Researcher: The target is GroES, the co-chaperonin that caps the GroEL folding chamber. The site combines hydrophobic strand residues with charged and aromatic loop residues.

Target: MAKVKIKPLEDKILVQAGEAETMTPSGLVIPENAKEKPQEGTVVAVGPGRWDEDGAKRIPVDVSEGDIVIYSKYGGTEIKYNGEEYLILSARDVLAVVSK

Starting minibinder: SSHSKLLSPEEFAIFLFYINLYEAFKYGDKSEEEIYAEAERESEALKKRLKKRGVKVIRKKGSAIEKAEAAEKFFRAKGLEEDAEELAKLLSQ

Co-folded model of the target and the binder:
């Protein structure tokens, strides 16, 4: 069950940043350079998509919950929810999806 | 089509370098030297993480390509011809 009750609007997605390094089994590394802003994270929630030009249909967001994405450094708005930090991005700010 | 949009970690690092460089010029107020150093550091760090995990990166969609095309035009207008040419080569792949 997802604990996050944030529902992004339009083409927005909710991302939890900086999770790529947590996939190391031992958790050995905390590099001093990790202070740089992360540009990767895990998609937690996905909006319904923006309306098309005619306003007749939603254009679905082309990422899914659980995807690891790489995104624009200057994209998005940081938020805090239940003590956890998240990033709200437009789908247009997603540069790539990392393949499993 | 979708197969042509897959990039190696090396190729994606170059792509990311130029996107970060462009956005830093556009939105930042740091010196040119700082902007280049920061973009290089960020792209190299991501490349290292991707290679360590054995992950392939999929270039996702037209919005990322559009941003890179805007970056190329910006570099040419600013007189950064070598940067524009390198990015143009990546975009033509």
């Amino acid at each position: 069950m997802a604990k996050v009750k944030i529902k992004p609007l339009e083409d927005k997605i909710l991302v939890q940043a900086g999770e790529a390094e947590t996939m190391t089994p031992s958790g050995l590394v905390i590099p001093e350079n990790a202070k740089e802003k992360p540009q990767e994270g895990t998609v937690v929630a996905v909006g319904p998509g923006r309306w098309d030009e005619d306003g007749a249909k939603r254009i679905p967001v082309d990422v899914s919950e659980g995807d690891i994405v790489i995104y624009s450094k200057y994209g998005g708005t940081e938020i805090k929810y239940n003590g956890e930090e998240y990033l709200i991005l437009s789908a247009r700010d997603v540069l790539a999806v990392v393949s499993k | 089509s979708s197969h042509s949009k897959l990039l190696s970690p090396e190729e994606f690092a170059i792509f990311l370098f130029y996107i970060n460089l462009y956005e830093a010029f556009k939105y930042g107020d740091k010196s040119e030297e700082e902007i280049y150093a920061e973009a290089e550091r960020e792209s190299e760090a991501l490349k290292k993480r991707l290679k360590k995990r054995g992950v392939k990166v999929i270039r996702k969609k037209g919005s990322a390509i559009e941003k890179a095309e805007a970056a190329e035009k910006f570099f040419r207008a600013k007189g950064l011809e070598e940067d524009a040419e390198e990015l143009a080569k990546l975009l033509s792949q």

Modeller: All structures and outcomes here come from computed predictions, not measurements. Each design edits the best binder so far, the working design, and is compared with it.

Researcher: How does L16W+L50V affect recognition? Binder Leu16 grazes target Gln39 and Leu95, while binder Leu50 rests on target Val98.

Modeller: Predicted recognition suffers badly, and no reliable pose emerges. Tryptophan may crowd the interface, or the shorter valine may leave a gap.

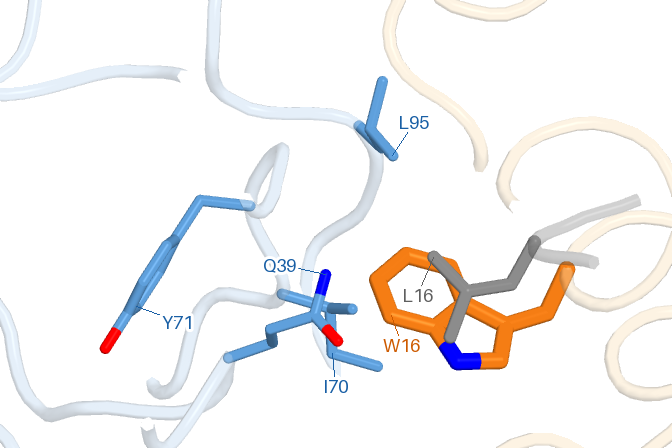
L16W near target Gln39, Ile70, Tyr71 and Leu95, with the old side chain gray, the new orange and target residues blue. These views use one predicted model apiece and draw its polar contacts as dashes; only those that persist from model to model count as bonds in the text.

Researcher: Would E38W+R49E+I58F mature affinity? Binder Glu38 and Arg49 form salt bridges with target Lys73 and Glu40 respectively; binder Ile58 brushes target Ala96 and Val97.

Modeller: No, predicted affinity erodes sharply. The binder's placement becomes uncertain, plausibly because neither charge pair can survive.

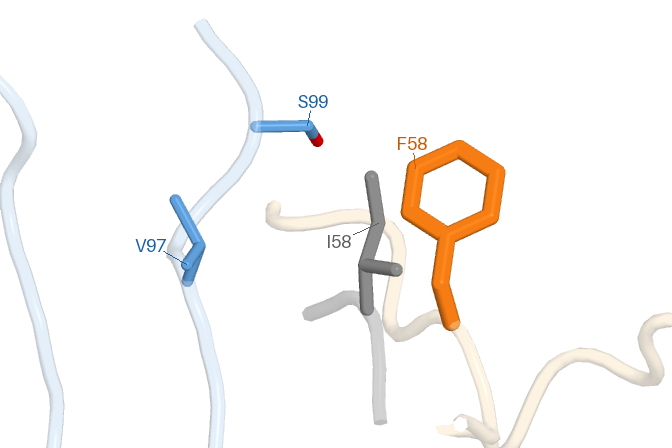
I58F, overlaid on the working design's pose, near target Val97 and Ser99.

Researcher: Is L16I+R49E an upgrade? It again changes the leucine near target Leu95 and the arginine paired with target Glu40.

Modeller: No, a predicted downgrade. Binder Ile16 settles against target Leu95, but binder Glu49 finds no lasting partner. Reversing a charge opposite an acidic residue may be the cost.

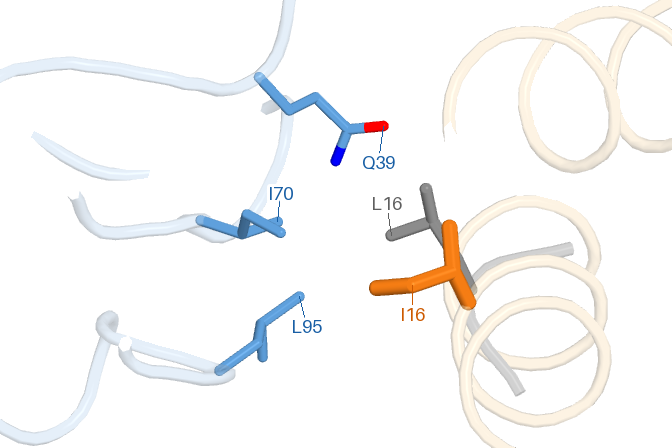
L16I beside target Gln39, Ile70 and Leu95.

Researcher: How would E23N+A24G+E38P change the interaction? Binder Glu23 hydrogen-bonds to target Ser72 and leans on target Tyr74, which binder Ala24 skims. Binder Glu38 pairs with target Lys73.

Modeller: It is expected to weaken it greatly. Asparagine still meets the tyrosine and proline contacts target Glu36, but the hydrogen bond and salt bridge disappear. Glycine and proline may also destabilise their helices.

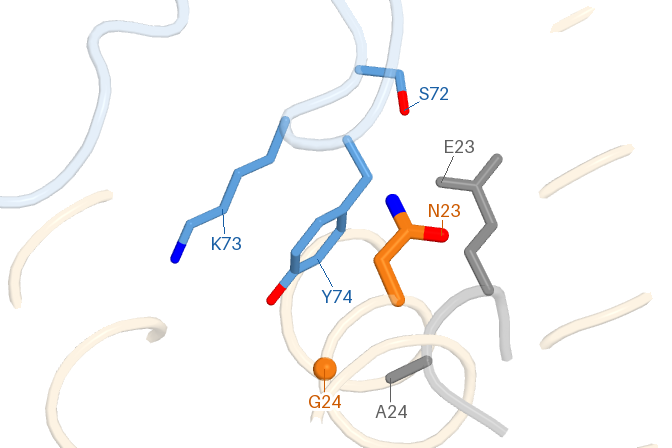
E23N+A24G beside target Ser72, Lys73 and Tyr74.

Researcher: R53S+I58M+K61F: good or bad for binding? Binder Arg53 grazes target Ala20 and Ile68, binder Ile58 brushes target Val97, and binder Lys61 salt-bridges target Asp62.

Modeller: Bad; predicted binding drops. Binder Met58 gains a backbone hydrogen bond to target Val97, but serine and phenylalanine hold no contact. Those losses may outweigh the gain.

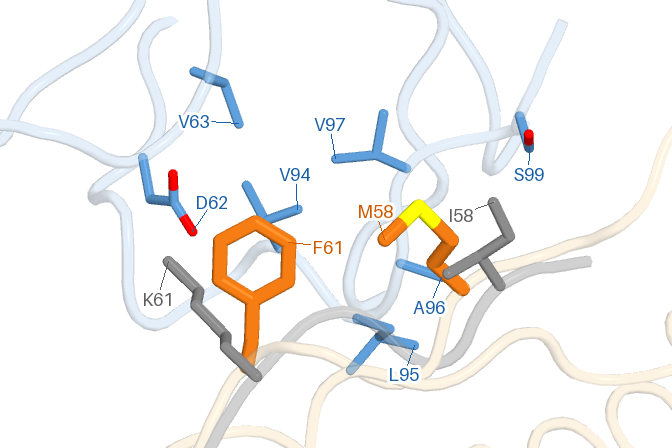
I58M+K61F with target Asp62, Leu95 and Val97.

Researcher: Does E23L+R59Y+K61Y bind more tightly? It replaces the partners of target Ser72 and Asp62, plus binder Arg59, which skims target Leu95 and Ala96.

Modeller: No, modelled binding is far weaker, with no convincing complex. Leucine cannot keep the side-chain hydrogen bond, and the tyrosines may fit poorly.

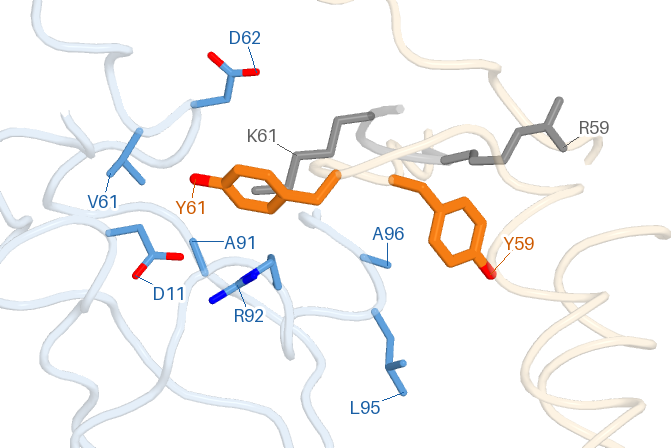
R59Y+K61Y near target Asp62, Arg92, Leu95 and Ala96.

Researcher: What does L16A+S63N do to recognition? Binder Leu16 lightly touches target Leu95, and binder Ser63 sits against target Arg92.

Modeller: Predicted recognition suffers. Asparagine keeps its contact and hydrogen-bonds to target Ala91's backbone, but alanine loses touch. Binder Leu50 and Lys67 also slip from target Val98 and Leu95, suggesting poorer hydrophobic coverage.

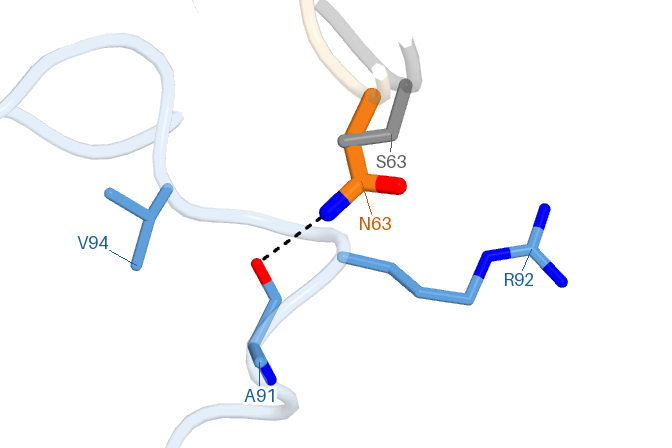
S63N beside target Ala91, Arg92 and Val94.

Researcher: Is F12H+R49A affinity-maturing? Binder Phe12 covers target Ile70 and Ala96, and binder Arg49 pairs with target Glu40.

Modeller: No, computed affinity erodes severely, leaving no trustworthy pose. The more polar histidine probably suits that hydrophobic patch poorly, though its effect isn't isolated.

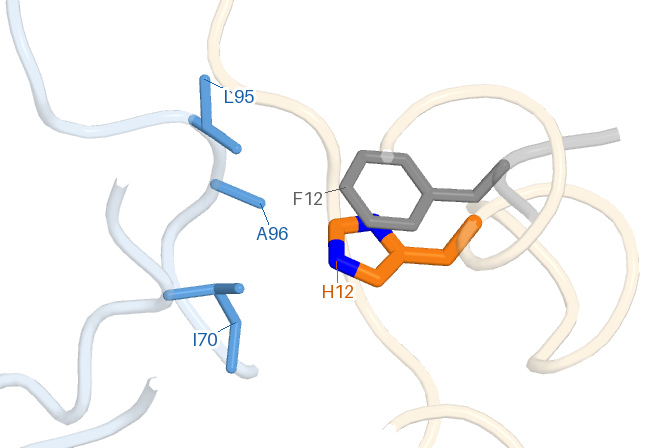
F12H beside target Ile70, Leu95 and Ala96.

Researcher: Is L46E+K61L an upgrade? Binder Leu46 rests on target Ile70, and binder Lys61 pairs with target Asp62.

Modeller: More of a predicted sidegrade, so it isn't kept. Glutamate still contacts target Ile70, despite nearing negatively charged target Glu40, while the new leucine disengages. The lysine's salt bridge therefore looks dispensable.

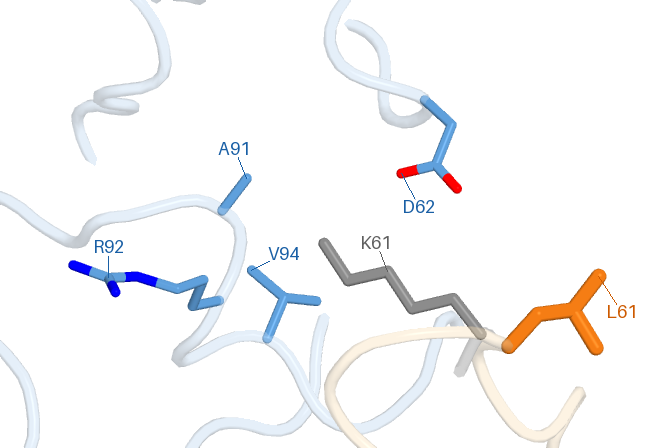
K61L near target Asp62, Ala91, Arg92 and Val94.

Researcher: How would E23R+K60G alter the interaction? Binder Glu23 engages target Ser72 and Tyr74; binder Lys60 grazes target Leu95 and Ala96.

Modeller: The prediction is a much weaker interaction, without a dependable pose. Arginine may be repelled by target Lys73, and glycine could loosen the binder's strand.

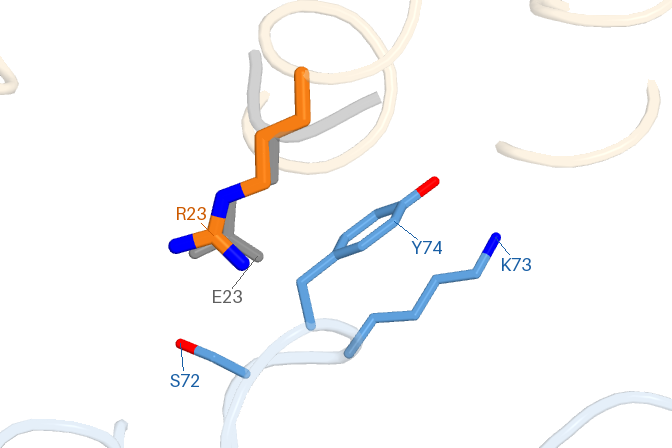
E23R, overlaid on the working design's pose, near target Ser72, Lys73 and Tyr74.

Researcher: E11L+V57S: good idea or bad? Neither binder Glu11, in the first helix, nor Val57, in a loop, consistently touches the target.

Modeller: Good; predicted affinity rises, and this becomes the working design. Binder Ser57 forms a backbone hydrogen bond with target Ser99, binder Ile58 meets target Ile70, and the leucine stays unengaged. Better strand alignment may explain it, but neither edit earns sole credit.

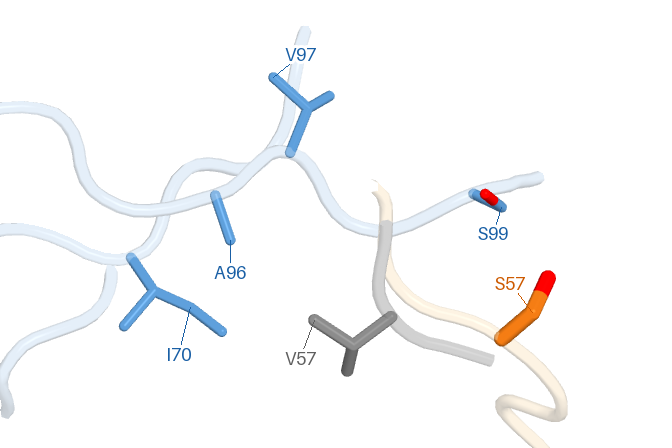
V57S with target Ile70, Ala96, Val97 and Ser99.

Researcher: Does R49A+S63A bind more tightly? Binder Arg49 pairs with target Glu40; binder Ser63 now hydrogen-bonds to the backbone of target Arg92 and Val94.

Modeller: No, predicted binding is essentially unchanged, and the edits are dropped. The alanines keep some contact without those bonds, while binder Arg53 engages target Thr42 and Ile68, perhaps compensating.

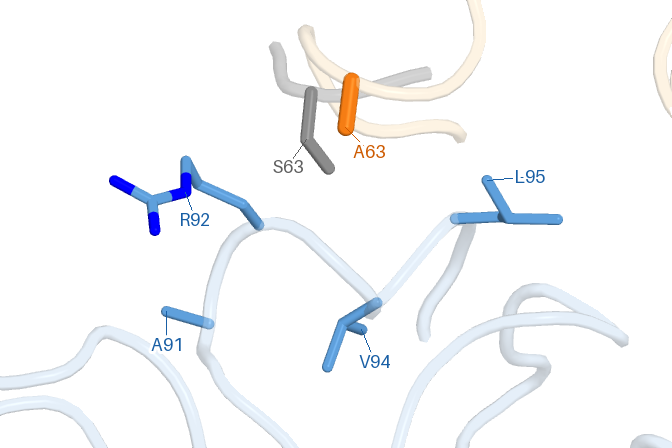
S63A beside target Ala91, Arg92, Val94 and Leu95.

Researcher: How does F12Y+S63Q affect recognition? It changes that same serine and the phenylalanine over target Ile70 and Ala96.

Modeller: Modelled recognition suffers greatly. Tyrosine keeps the ring's contacts, and glutamine bonds to the backbone of target Ala91 and Val94. However, binder Ser57, Ile58 and Lys61 lose contacts, so the larger side chains may displace that stretch.

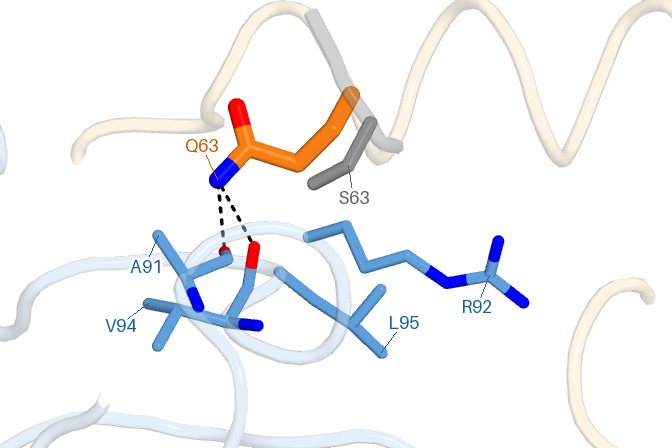
S63Q beside target Ala91, Arg92, Val94 and Leu95.

Researcher: Would E23S+A64P mature affinity? Binder Glu23 meets target Ser72 and Tyr74, and binder Ala64 nestles against target Leu95.

Modeller: No, expected affinity falls steeply, and the pose is unresolved. Serine may be too short to reach, and proline may distort the third helix.

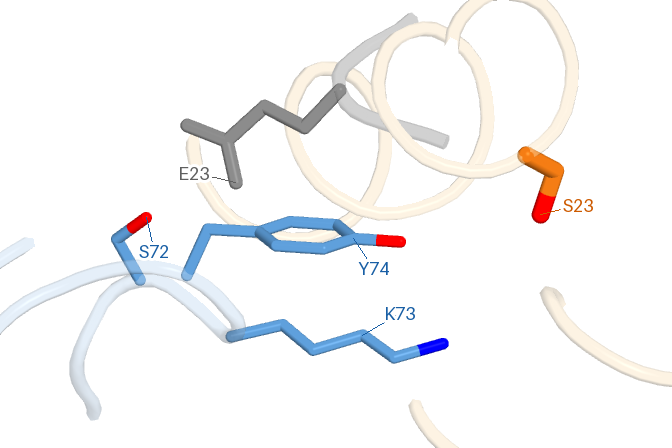
E23S, overlaid on the working design's pose, near target Ser72, Lys73 and Tyr74.

Researcher: Is S2D+S4D+K60V an upgrade? The binder's loop serines have no regular target partner, and its Lys60 skims target Leu95 and Ala96.

Modeller: Yes, a predicted upgrade, carried into the working design. Valine touches just as lightly, binder Asp4 approaches like-charged target Asp62, and binder Arg49 gains a salt bridge to target Glu19. The bond to target Ser99 is among several contacts lost. The contacts don't clearly explain the gain; valine's preference for strands might contribute.

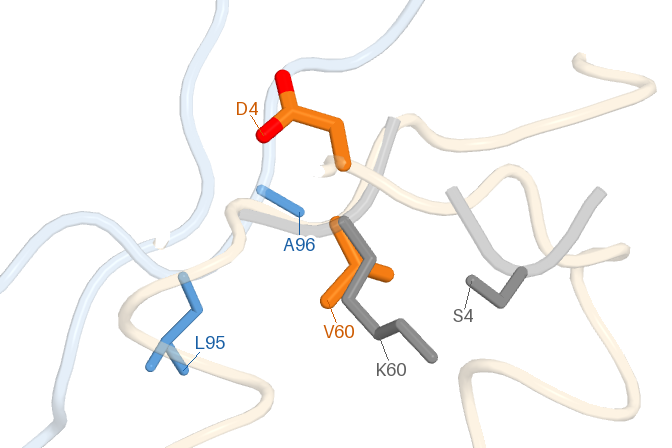
S4D+K60V shown with target Leu95 and Ala96.

Researcher: How would N20M+G28I+L50F change the interaction? Binder Asn20 hydrogen-bonds to target Gln39, binder Gly28 brushes target Tyr74, and binder Leu50 covers target Val98.

Modeller: It is predicted to weaken it. Methionine meets target Lys37 and Pro38, isoleucine target Tyr74, and phenylalanine target Ile70 and Val98. This extra packing apparently fails to repay the lost polar links to target Gln39 and Glu19.

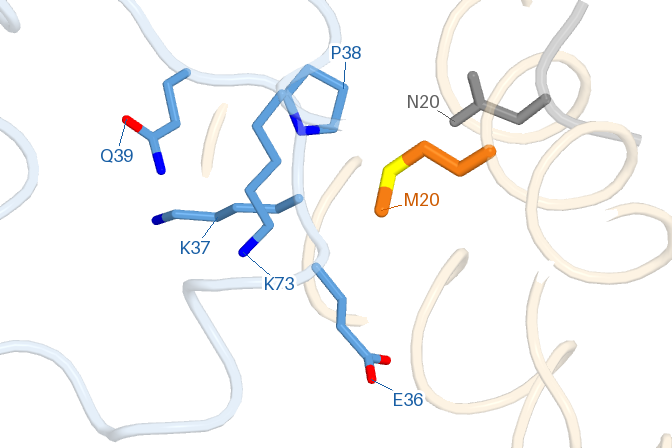
N20M near target Glu36, Lys37, Pro38 and Gln39.

Researcher: I58V+K67L: good or bad? Binder Ile58 grazes target Ile70, Ala96 and Val97; binder Lys67 skims target Ser72, Arg92 and Leu95.

Modeller: Neither; predicted binding holds steady, and the working design stays. Valine sits against target Ala96, while leucine only brushes target Leu95. The original light contacts probably leave little to lose.

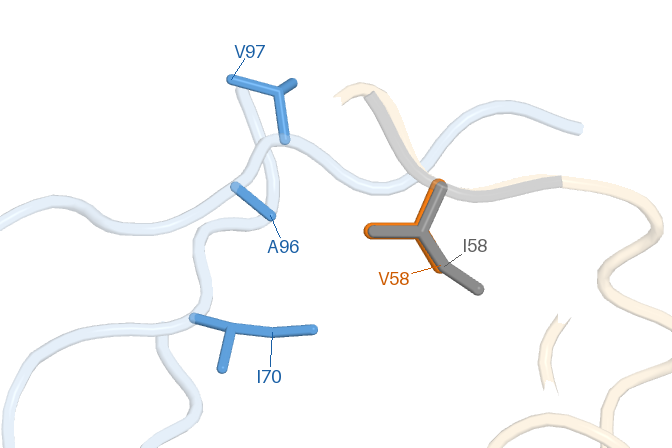
I58V beside target Ile70, Ala96 and Val97.

Researcher: Does I58V+A88R bind more tightly? Besides that lightly engaged isoleucine, it changes binder Ala88, which has no stable target contact.

Modeller: No, computed binding is about the same, so neither edit is kept. Valine contacts target Ala96 and Val98, and arginine remains unengaged. Either branched side chain seems acceptable at binder position 58.

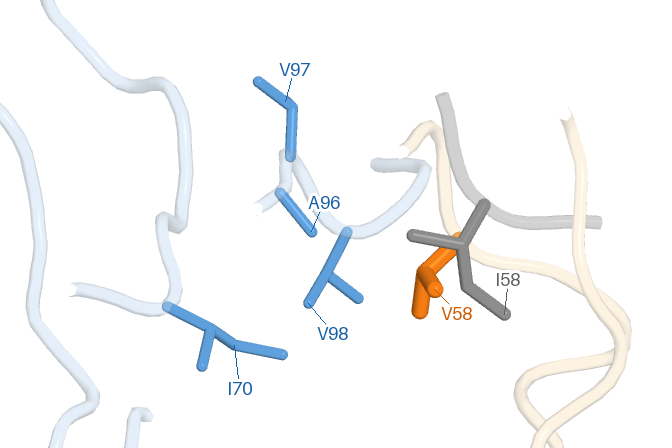
I58V beside target Ile70, Ala96, Val97 and Val98.

Researcher: Which design is best overall?

Modeller: The one carrying S2D+S4D+E11L+V57S+K60V, predicted to bind far better than the start, with a confidently modelled interface.

Final sequence: SDHDKLLSPELFAIFLFYINLYEAFKYGDKSEEEIYAEAERESEALKKRLKKRGVKSIRVKGSAIEKAEAAEKFFRAKGLEEDAEELAKLLSQ

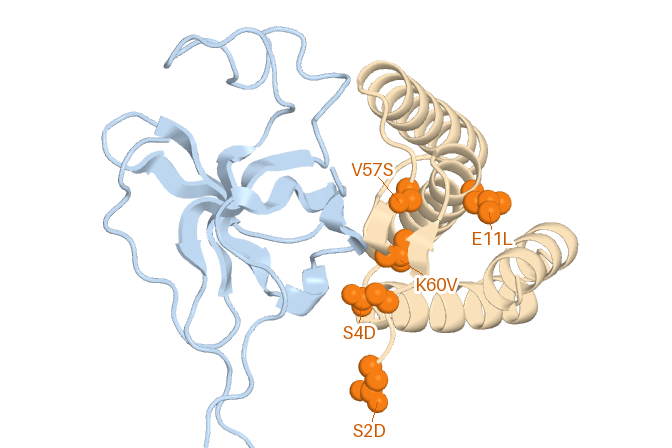
The final complex, with the target pale blue, the binder pale orange and changed side chains as orange spheres.

Researcher: What does this target want from a binder?

Modeller: The predictions favor hydrophobic cover for target Ile70, Leu95, Ala96 and Val98, supplied by binder Phe12, Ile19, Leu46, Leu50, Val55 and Ala64. Alongside, binder Arg59 and Lys61 pair backbone to backbone with target Val97 and Leu95.

They also favor polar partners around that core: binder Asn20 for target Gln39, binder Glu23 for target Ser72, and binder Glu38 and Glu42 for target Lys73, with binder Tyr27 against target Tyr74. The salt bridges from binder positions 49 and 61 appear more negotiable.

Because the edits come in groups, the cautions are inferences: avoid replacing binder Glu23, putting more polar rings at position 12, or adding proline or glycine to interface helices and strands. Extra contacts alone do not ensure better predicted binding.